A nanobody against a Myb/SANT-like domain

We began with a nanobody of 126 residues, modelled against a Myb/SANT-like DNA-binding domain-containing protein from Clupeocephala. Every structure and binding effect here was inferred by computation, and none was observed experimentally.

Target: MADGSGSACGEVIFKWSRSAIEAFIKARIEKERLFTGEKNSALSAWKTILLELGLADKVTPQQARKKWDNLKKKYKELKCPPSGSGTDNGEATAATWPWFSLMDEALGN

Starting nanobody: QVQLQESGGGLVQAGGSLRLSCAASERASSLPVMGWFRQGPGKEREFAAAINWVADSTYYADSVKGRFTISRDNDKNTVYLQMNSLKPDDTAVYYCAARRGIRNVREFREANIDYWGQGTQVTVSS

Modelled complex:
Amino acid sequence: MADGSGSACGEVIFKWSRSAIEAFIKARIEKERLFTGEKNSALSAWKTILLELGLADKVTPQQARKKWDNLKKKYKELKCPPSGSGTDNGEATAATWPWFSLMDEALGN
Amino acid sequence: QVQLQESGGGLVQAGGSLRLSCAASERASSLPVMGWFRQGPGKEREFAAAINWVADSTYYADSVKGRFTISRDNDKNTVYLQMNSLKPDDTAVYYCAARRGIRNVREFREANIDYWGQGTQVTVSS
């Protein structure tokens, strides 16, 4: 799926910079209460997040959900590697992935 | 609580340059849009420039396009206004401004600003 922007008419396609990803994760954490587990609530919550970040004209709620799902997948892979006890203390990619601490705040304990 | 602190104002000759800085006490995710307004002697405060830190988009008043450049340093939560080819009409108090939770930069209007800095004087001598 090659969808990176909410605008196609001669505008720059939105690119997720480090600062944008950081802001996105923090906004998701701040709005946790809007994600009640009901499917109807999730797209509404993403619309709210995109409005508050000033991204509503560049990113769709579906793209935001997909971005979040990808971040969750990466976090889970780094926190609990699938094979054995190959990592000492999660030092490999978890130690170098810039978003691990923020995602741990959002999902972990 | 948001505090905005401007610096970099001063006296400069026409044709010269200055760079203003605005340091914000709050992280970029809380203040996605920041910018500058200015108020000349006897005039109303007017929009000059804005940047959305998250979307990396910039906007300028027609009176400053091509001469002013707004930029950011997200690590320092600081927004800069590079002012080139300055004219006596650019003499003003320059105010840093920030707004939380806007749809796009077109909503970055004086009536909608949540946080203002104290202002820094820029004087352009003829």

Numbering ran sequentially along each chain, without an antibody scheme. In the nanobody's CDR1, Ser29 lay against target Ala23 and Lys26, and Pro32 against target Leu53. In CDR2, Asn52 hydrogen-bonded to the backbone of target Leu53 and Gly54, Val54 nestled among target Ala20, Ala23, Leu53 and Leu55, and Ala55 met target Lys58. Framework Asn74 hydrogen-bonded to target Ser19, and Arg103 in CDR3 rested on target Leu51. This design was the current lead as we set out.

1. S29Y/A55W was predicted to bind the target more loosely than the current lead. Small side chains facing target Ala23, Lys26 and Lys58 became bulky aromatics, and the complex could not be placed reliably. Crowding at either site was a possible cause.

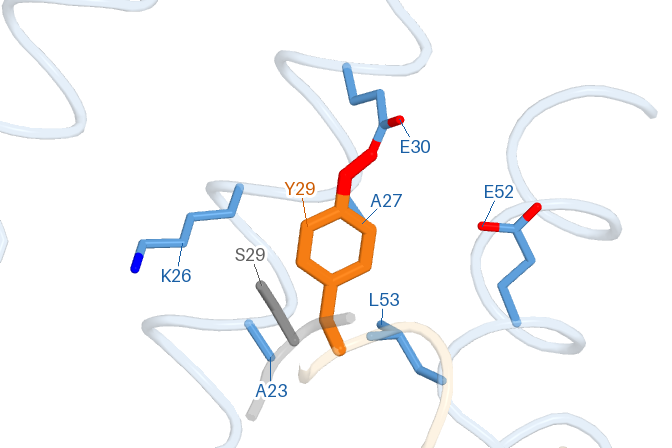
S29Y near target Ala23 and Lys26, with the old side chain gray, the new one orange and target residues blue. Throughout, dashed lines are the polar contacts of just the one model drawn; some don't hold up in repeat predictions, and the text doesn't count them.

2. The computed binding call for S29D/R103L was a loss. Asp29 might have paired with target Lys26, and Leu103 might have suited target Leu51, which the arginine had touched. No dependable pose emerged to support either pairing.

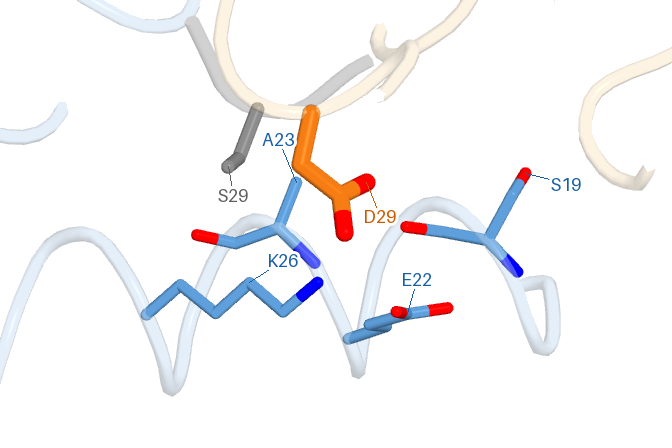
S29D, overlaid on the earlier pose, with target Glu22, Ala23 and Lys26.

3. With S29G/N52L, predicted affinity decreased, and the binding geometry became uncertain. Glycine removed the side chain facing target Ala23 and Lys26, while leucine could not reproduce Asn52's side-chain hydrogen bonding to the target backbone. Either could have mattered.

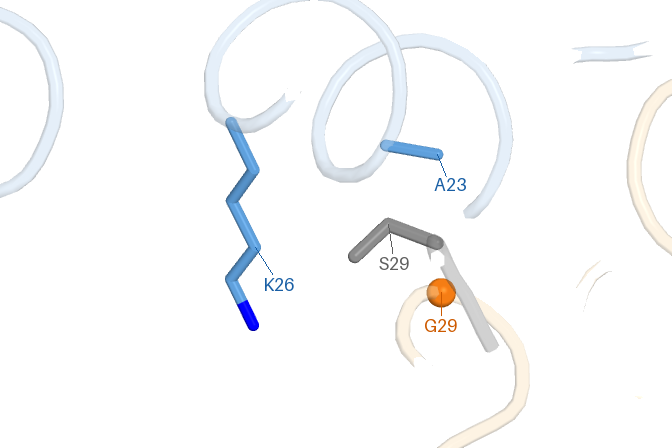
S29G beside target Ala23 and Lys26.

4. Modelled binding under S29D/I102Y was impaired. Aspartate again replaced the serine, and a large ring replaced Ile102 in CDR3, which had only grazed target Leu51 and Gly54. Without a trustworthy pose, the cause remained open.

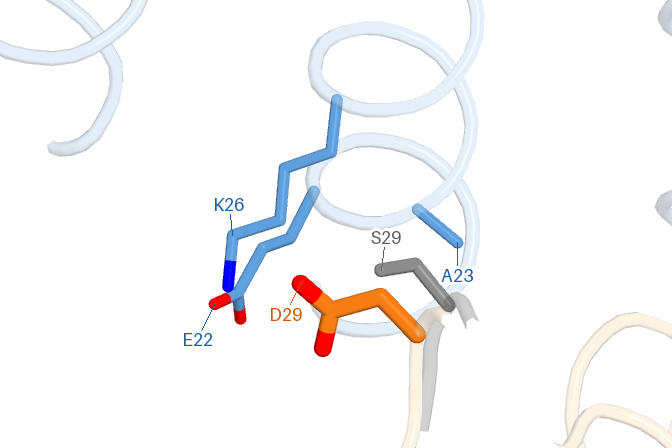
S29D, superimposed on the earlier pose, near target Glu22, Ala23 and Lys26.

5. Following P32E, the target was expected to be bound worse than by the current lead. Pro32 had rested on target Leu53, whereas the glutamate variant found no settled position. A charge beside that leucine, or the loss of proline's rigidity, could have explained it.

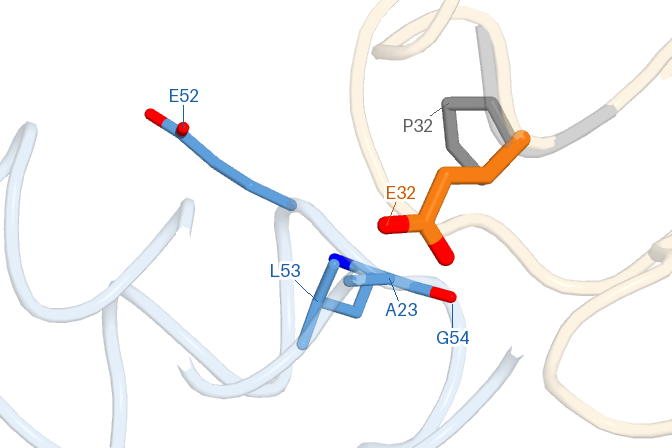
P32E, overlaid on the earlier pose, with target Glu52 and Leu53.

6. For A28M/S29L/I102L, the predicted outcome was a loss of affinity. Ala28 had made no lasting contact, Ser29 had faced target Ala23 and Lys26, and Ile102 had been peripheral. Making CDR1 greasier while reshaping residue 102 gave no credible complex.

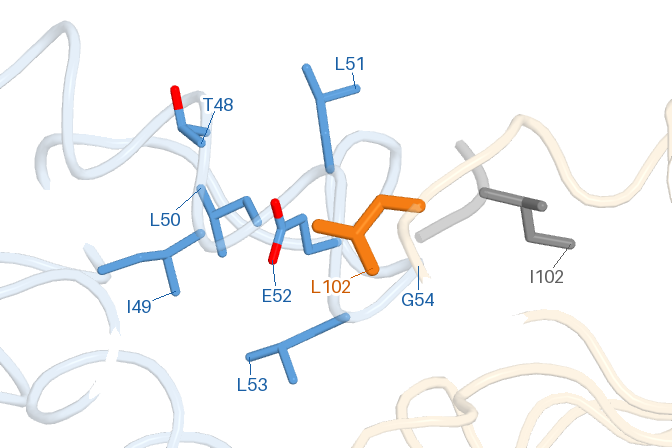
I102L, placed in the earlier pose, near target Leu51 and Gly54.

7. A55L/G101A was predicted to bind more loosely. It enlarged the residue against target Lys58 and added a methyl group to Gly101, which had brushed target Leu51 and Glu52. The pose was unreliable, and the two effects could not be separated.

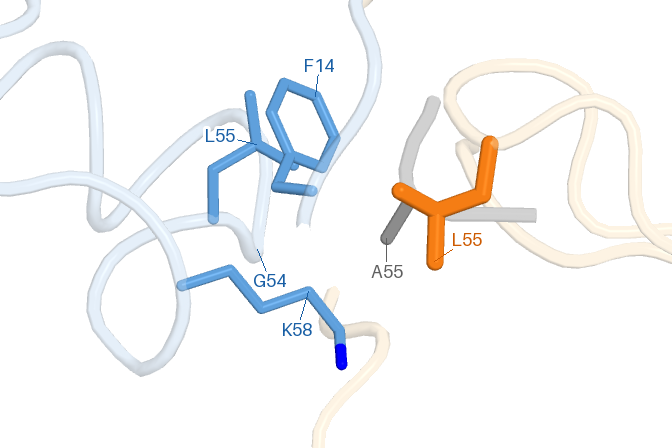
A55L with target Phe14, Leu55 and Lys58.

8. The computed call for R27K/I102L was a loss. Both mutations were conservative, and the original residues had only skimmed the target, Arg27 at Lys26 and Ile102 at Leu51 and Gly54. Those faint contacts did not explain why no convincing pose was found.

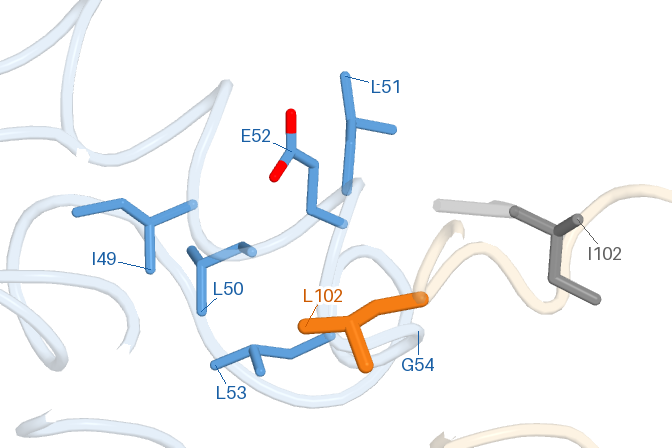
I102L, overlaid on the earlier pose, beside target Leu51, Glu52 and Gly54.

9. As a result of R27V/V54T/G101H, expected affinity decreased, with no clear binding arrangement. Threonine brought a hydroxyl to the nonpolar patch around target Ala20 and Leu55, a plausible penalty. However, the marginal contacts at binder positions 27 and 101 had changed too. The starting design remained the current lead.

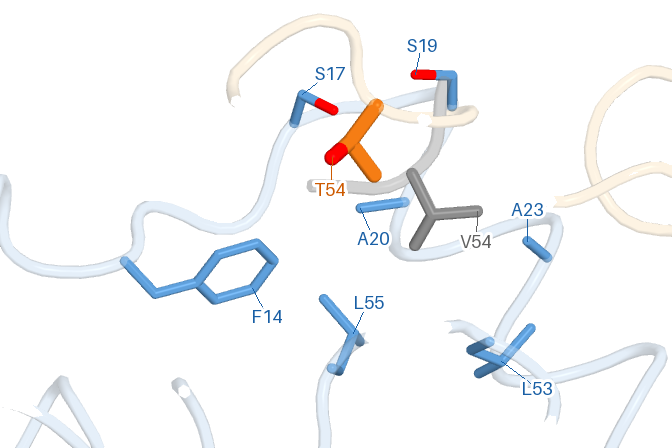
V54T, set into the earlier pose, among target Ala20, Ala23, Leu53 and Leu55.

10. Predicted binding under S29P/S30V was greatly improved. Ser30 had lacked a steady contact, but Val30 took over the surface of target Ala23 and Lys26, leaving Pro29 just brushing target Glu30. Valine suited the alanine's methyl group and the lysine's hydrocarbon stem, and proline may have stiffened the loop, though neither was tested alone.

Elsewhere, binder Trp53 met target Ser19, and binder Ile102 formed a backbone hydrogen bond with target Leu51, while binder Val54 left target Ala23. This candidate became the current lead.

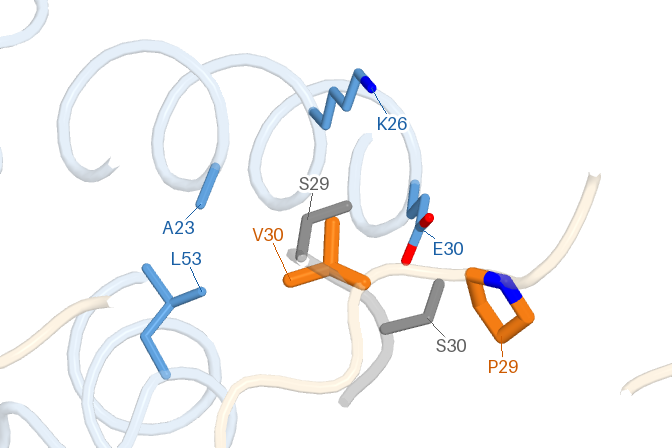
S29P/S30V with target Ala23, Lys26, Glu30 and Leu53.

11. Following A55L, the target was predicted to be bound better than by the current lead. Leucine kept alanine's contact with target Lys58, presumably covering more of its stem. Binder Val30 also reached target Ala27 and Leu53, and binder Asp56 hydrogen-bonded to target Ser17. In exchange, binder Asn52 and Asn74 lost their bonds to target Gly54 and Ser19, respectively, and binder Val54 left target Leu53.

We carried the mutation forward. Its different fate in candidate 7 may have reflected the accompanying G101A or the older CDR1.

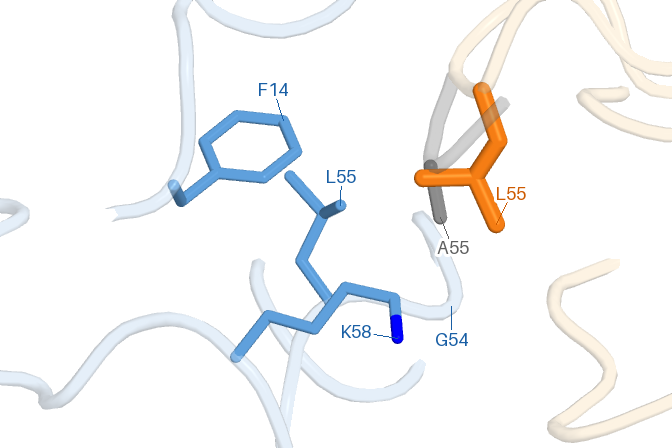
A55L beside target Phe14, Gly54, Leu55 and Lys58.

12. For P32I, the predicted outcome was a large loss of affinity. Isoleucine was hydrophobic enough for target Leu53, proline's partner, yet the complex lost its defined pose. Together with P32E, this suggested that proline's shape or backbone constraint mattered beyond its nonpolar character.

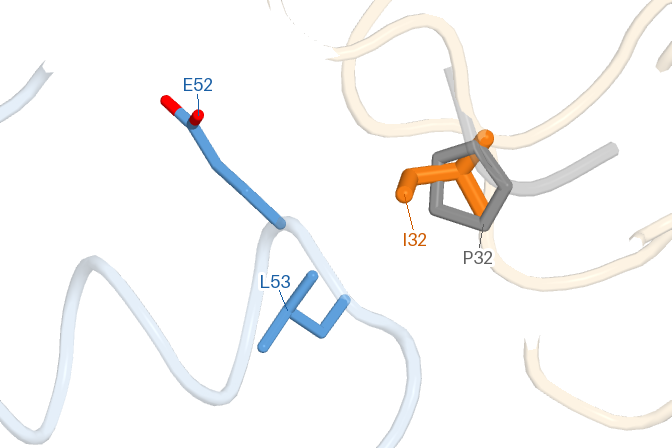
P32I near target Glu52 and Leu53.

13. V30L/R100K/D114K was predicted to bind more tightly. Binder Leu30 kept valine's contacts with target Ala23, Lys26 and Ala27, and its backbone hydrogen bond to target Glu30, but gave up target Leu53. In CDR3, Lys100 preserved arginine's salt bridges to target Glu30 and Glu52 without its close approach to target Lys31, which perhaps eased repulsion. Binder Val54 regained target Ala23, and position 114 made no stable contact before or after. No single mutation could be credited, and all three entered the current lead.

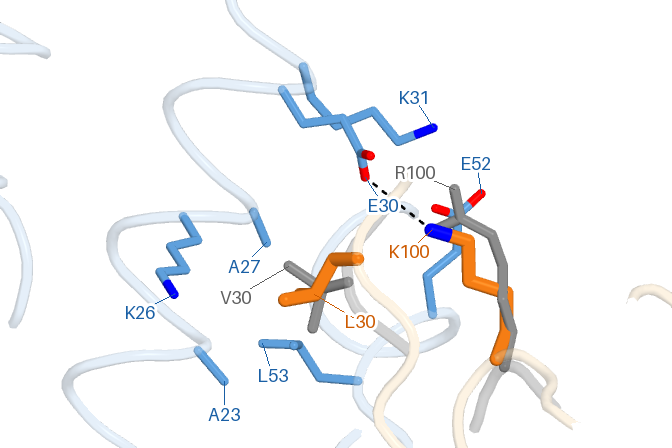
V30L/R100K with target Ala23, Lys26, Ala27, Glu30, Lys31 and Glu52.

14. The computed call for P29S/L30S was a heavy loss. Restoring both original serines left no reliable pose. Pro29 had only a glancing contact with target Glu30, so the leucine's more extensive packing on the target helix seemed the likelier casualty.

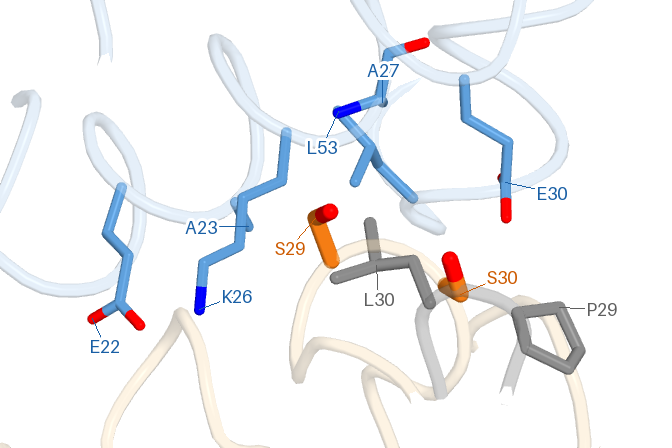
P29S/L30S, overlaid on the earlier pose, near target Ala23, Lys26 and Glu30.

15. With L30S alone, predicted affinity decreased sharply. The pose was again unresolved, even with Pro29 retained. Serine was probably too small and polar to cover target Ala23, Lys26 and Ala27. This isolated the importance of binder position 30, while leaving the contribution of Pro29 unknown.

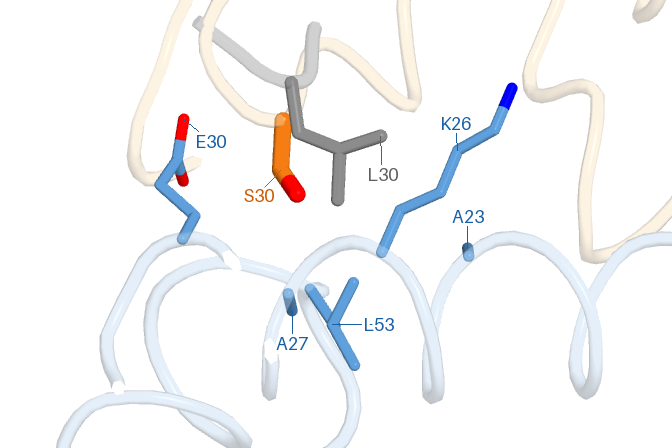
L30S, placed in the earlier pose, with target Ala23, Lys26 and Ala27.

16. Modelled binding under V54I/L55A was severely impaired. Binder Ile54 kept valine's partners and added target Leu53, and binder Ala55 still touched target Lys58. Binder Asn52 bonded to the backbone of target Leu53, and binder Trp53 picked up target Ser19. However, binder Leu30 lost target Lys26 and Ala27, along with its bond to target Glu30. The CDR2 changes apparently shifted the nanobody at CDR1's expense.

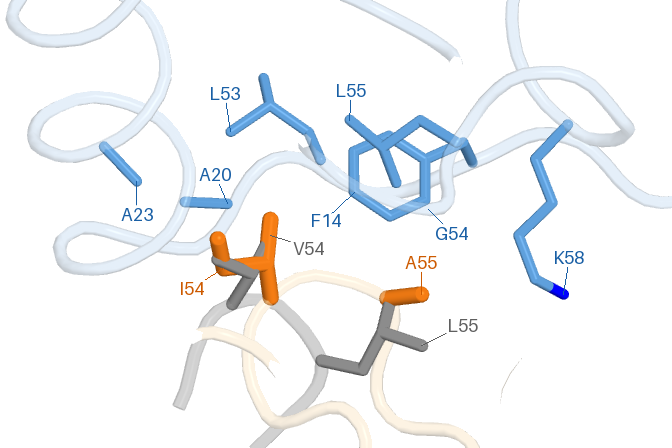
V54I/L55A among target Ala20, Ala23, Leu53, Leu55 and Lys58.

17. Following L30W/W53I, the target was expected to be bound far worse, and no firm pose emerged. Tryptophan may have overfilled leucine's place on the target helix, while isoleucine removed the ring that had rested on target Ala23. Either could have been responsible.

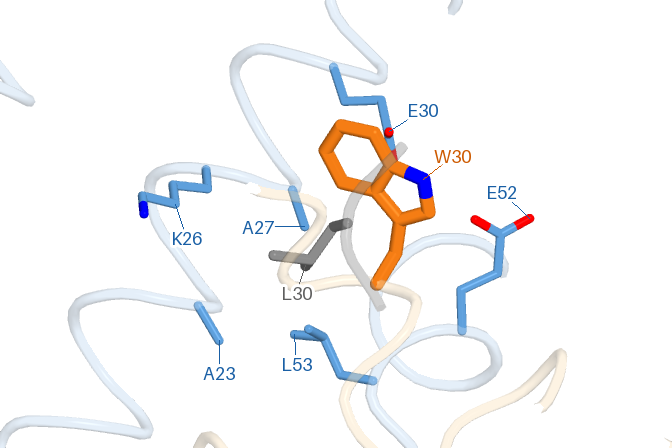
L30W, superimposed on the earlier pose, with target Ala23, Lys26, Ala27 and Glu30.

18. For P32T/G101K, the predicted outcome was a steep loss of affinity, without a dependable complex. Pro32 had by then only grazed target Glu52 and Leu53, but may still have shaped CDR1. Gly101 had formed a backbone hydrogen bond with target Glu52, and lysine may have disturbed that close approach despite its complementary charge.

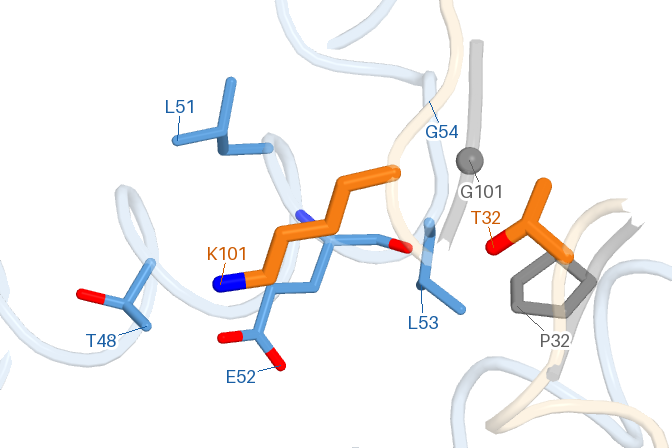
P32T/G101K, overlaid on the earlier pose, near target Leu51, Glu52 and Leu53.

The best design was candidate 13, carrying S29P/S30L/A55L/R100K/D114K relative to the start. It was predicted to bind far better than the starting nanobody, with a confidently modelled interface.

Final nanobody: QVQLQESGGGLVQAGGSLRLSCAASERAPLLPVMGWFRQGPGKEREFAAAINWVLDSTYYADSVKGRFTISRDNDKNTVYLQMNSLKPDDTAVYYCAARKGIRNVREFREANIKYWGQGTQVTVSS

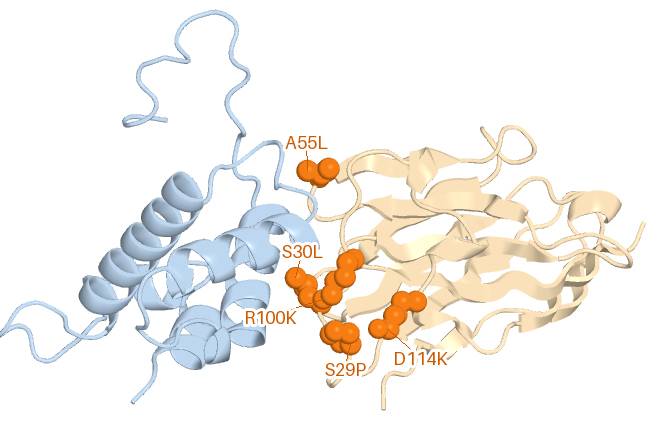
The final complex, with the target pale blue, the binder pale orange and side chains differing from the start as orange spheres.

What, then, did this target want? The predictions favored a medium-sized aliphatic side chain, leucine or valine, at binder position 30, covering target Ala23, Lys26 and Ala27, with its backbone bonded to target Glu30. In CDR2, the favored design placed Trp53 on target Ala23, Val54 against target Ala20, Ala23 and Leu55, and Leu55 along target Lys58.

Polar contacts surrounded that nonpolar center. Binder Lys100 supplied a positive charge between target Glu30 and Glu52, and binder Gly101 bonded to the backbone of target Glu52. Binder Asp56 hydrogen-bonded to target Ser17, Arg103 rested on target Asp57, and framework Arg72 paired with target Glu22 despite the nearby positive charge of target Lys26.

The predictions argued most directly against serine at binder position 30 and against replacing Pro32. Tryptophan at 30, substitutes for Val54 and larger residues at 101 also fared poorly, though only alongside other mutations.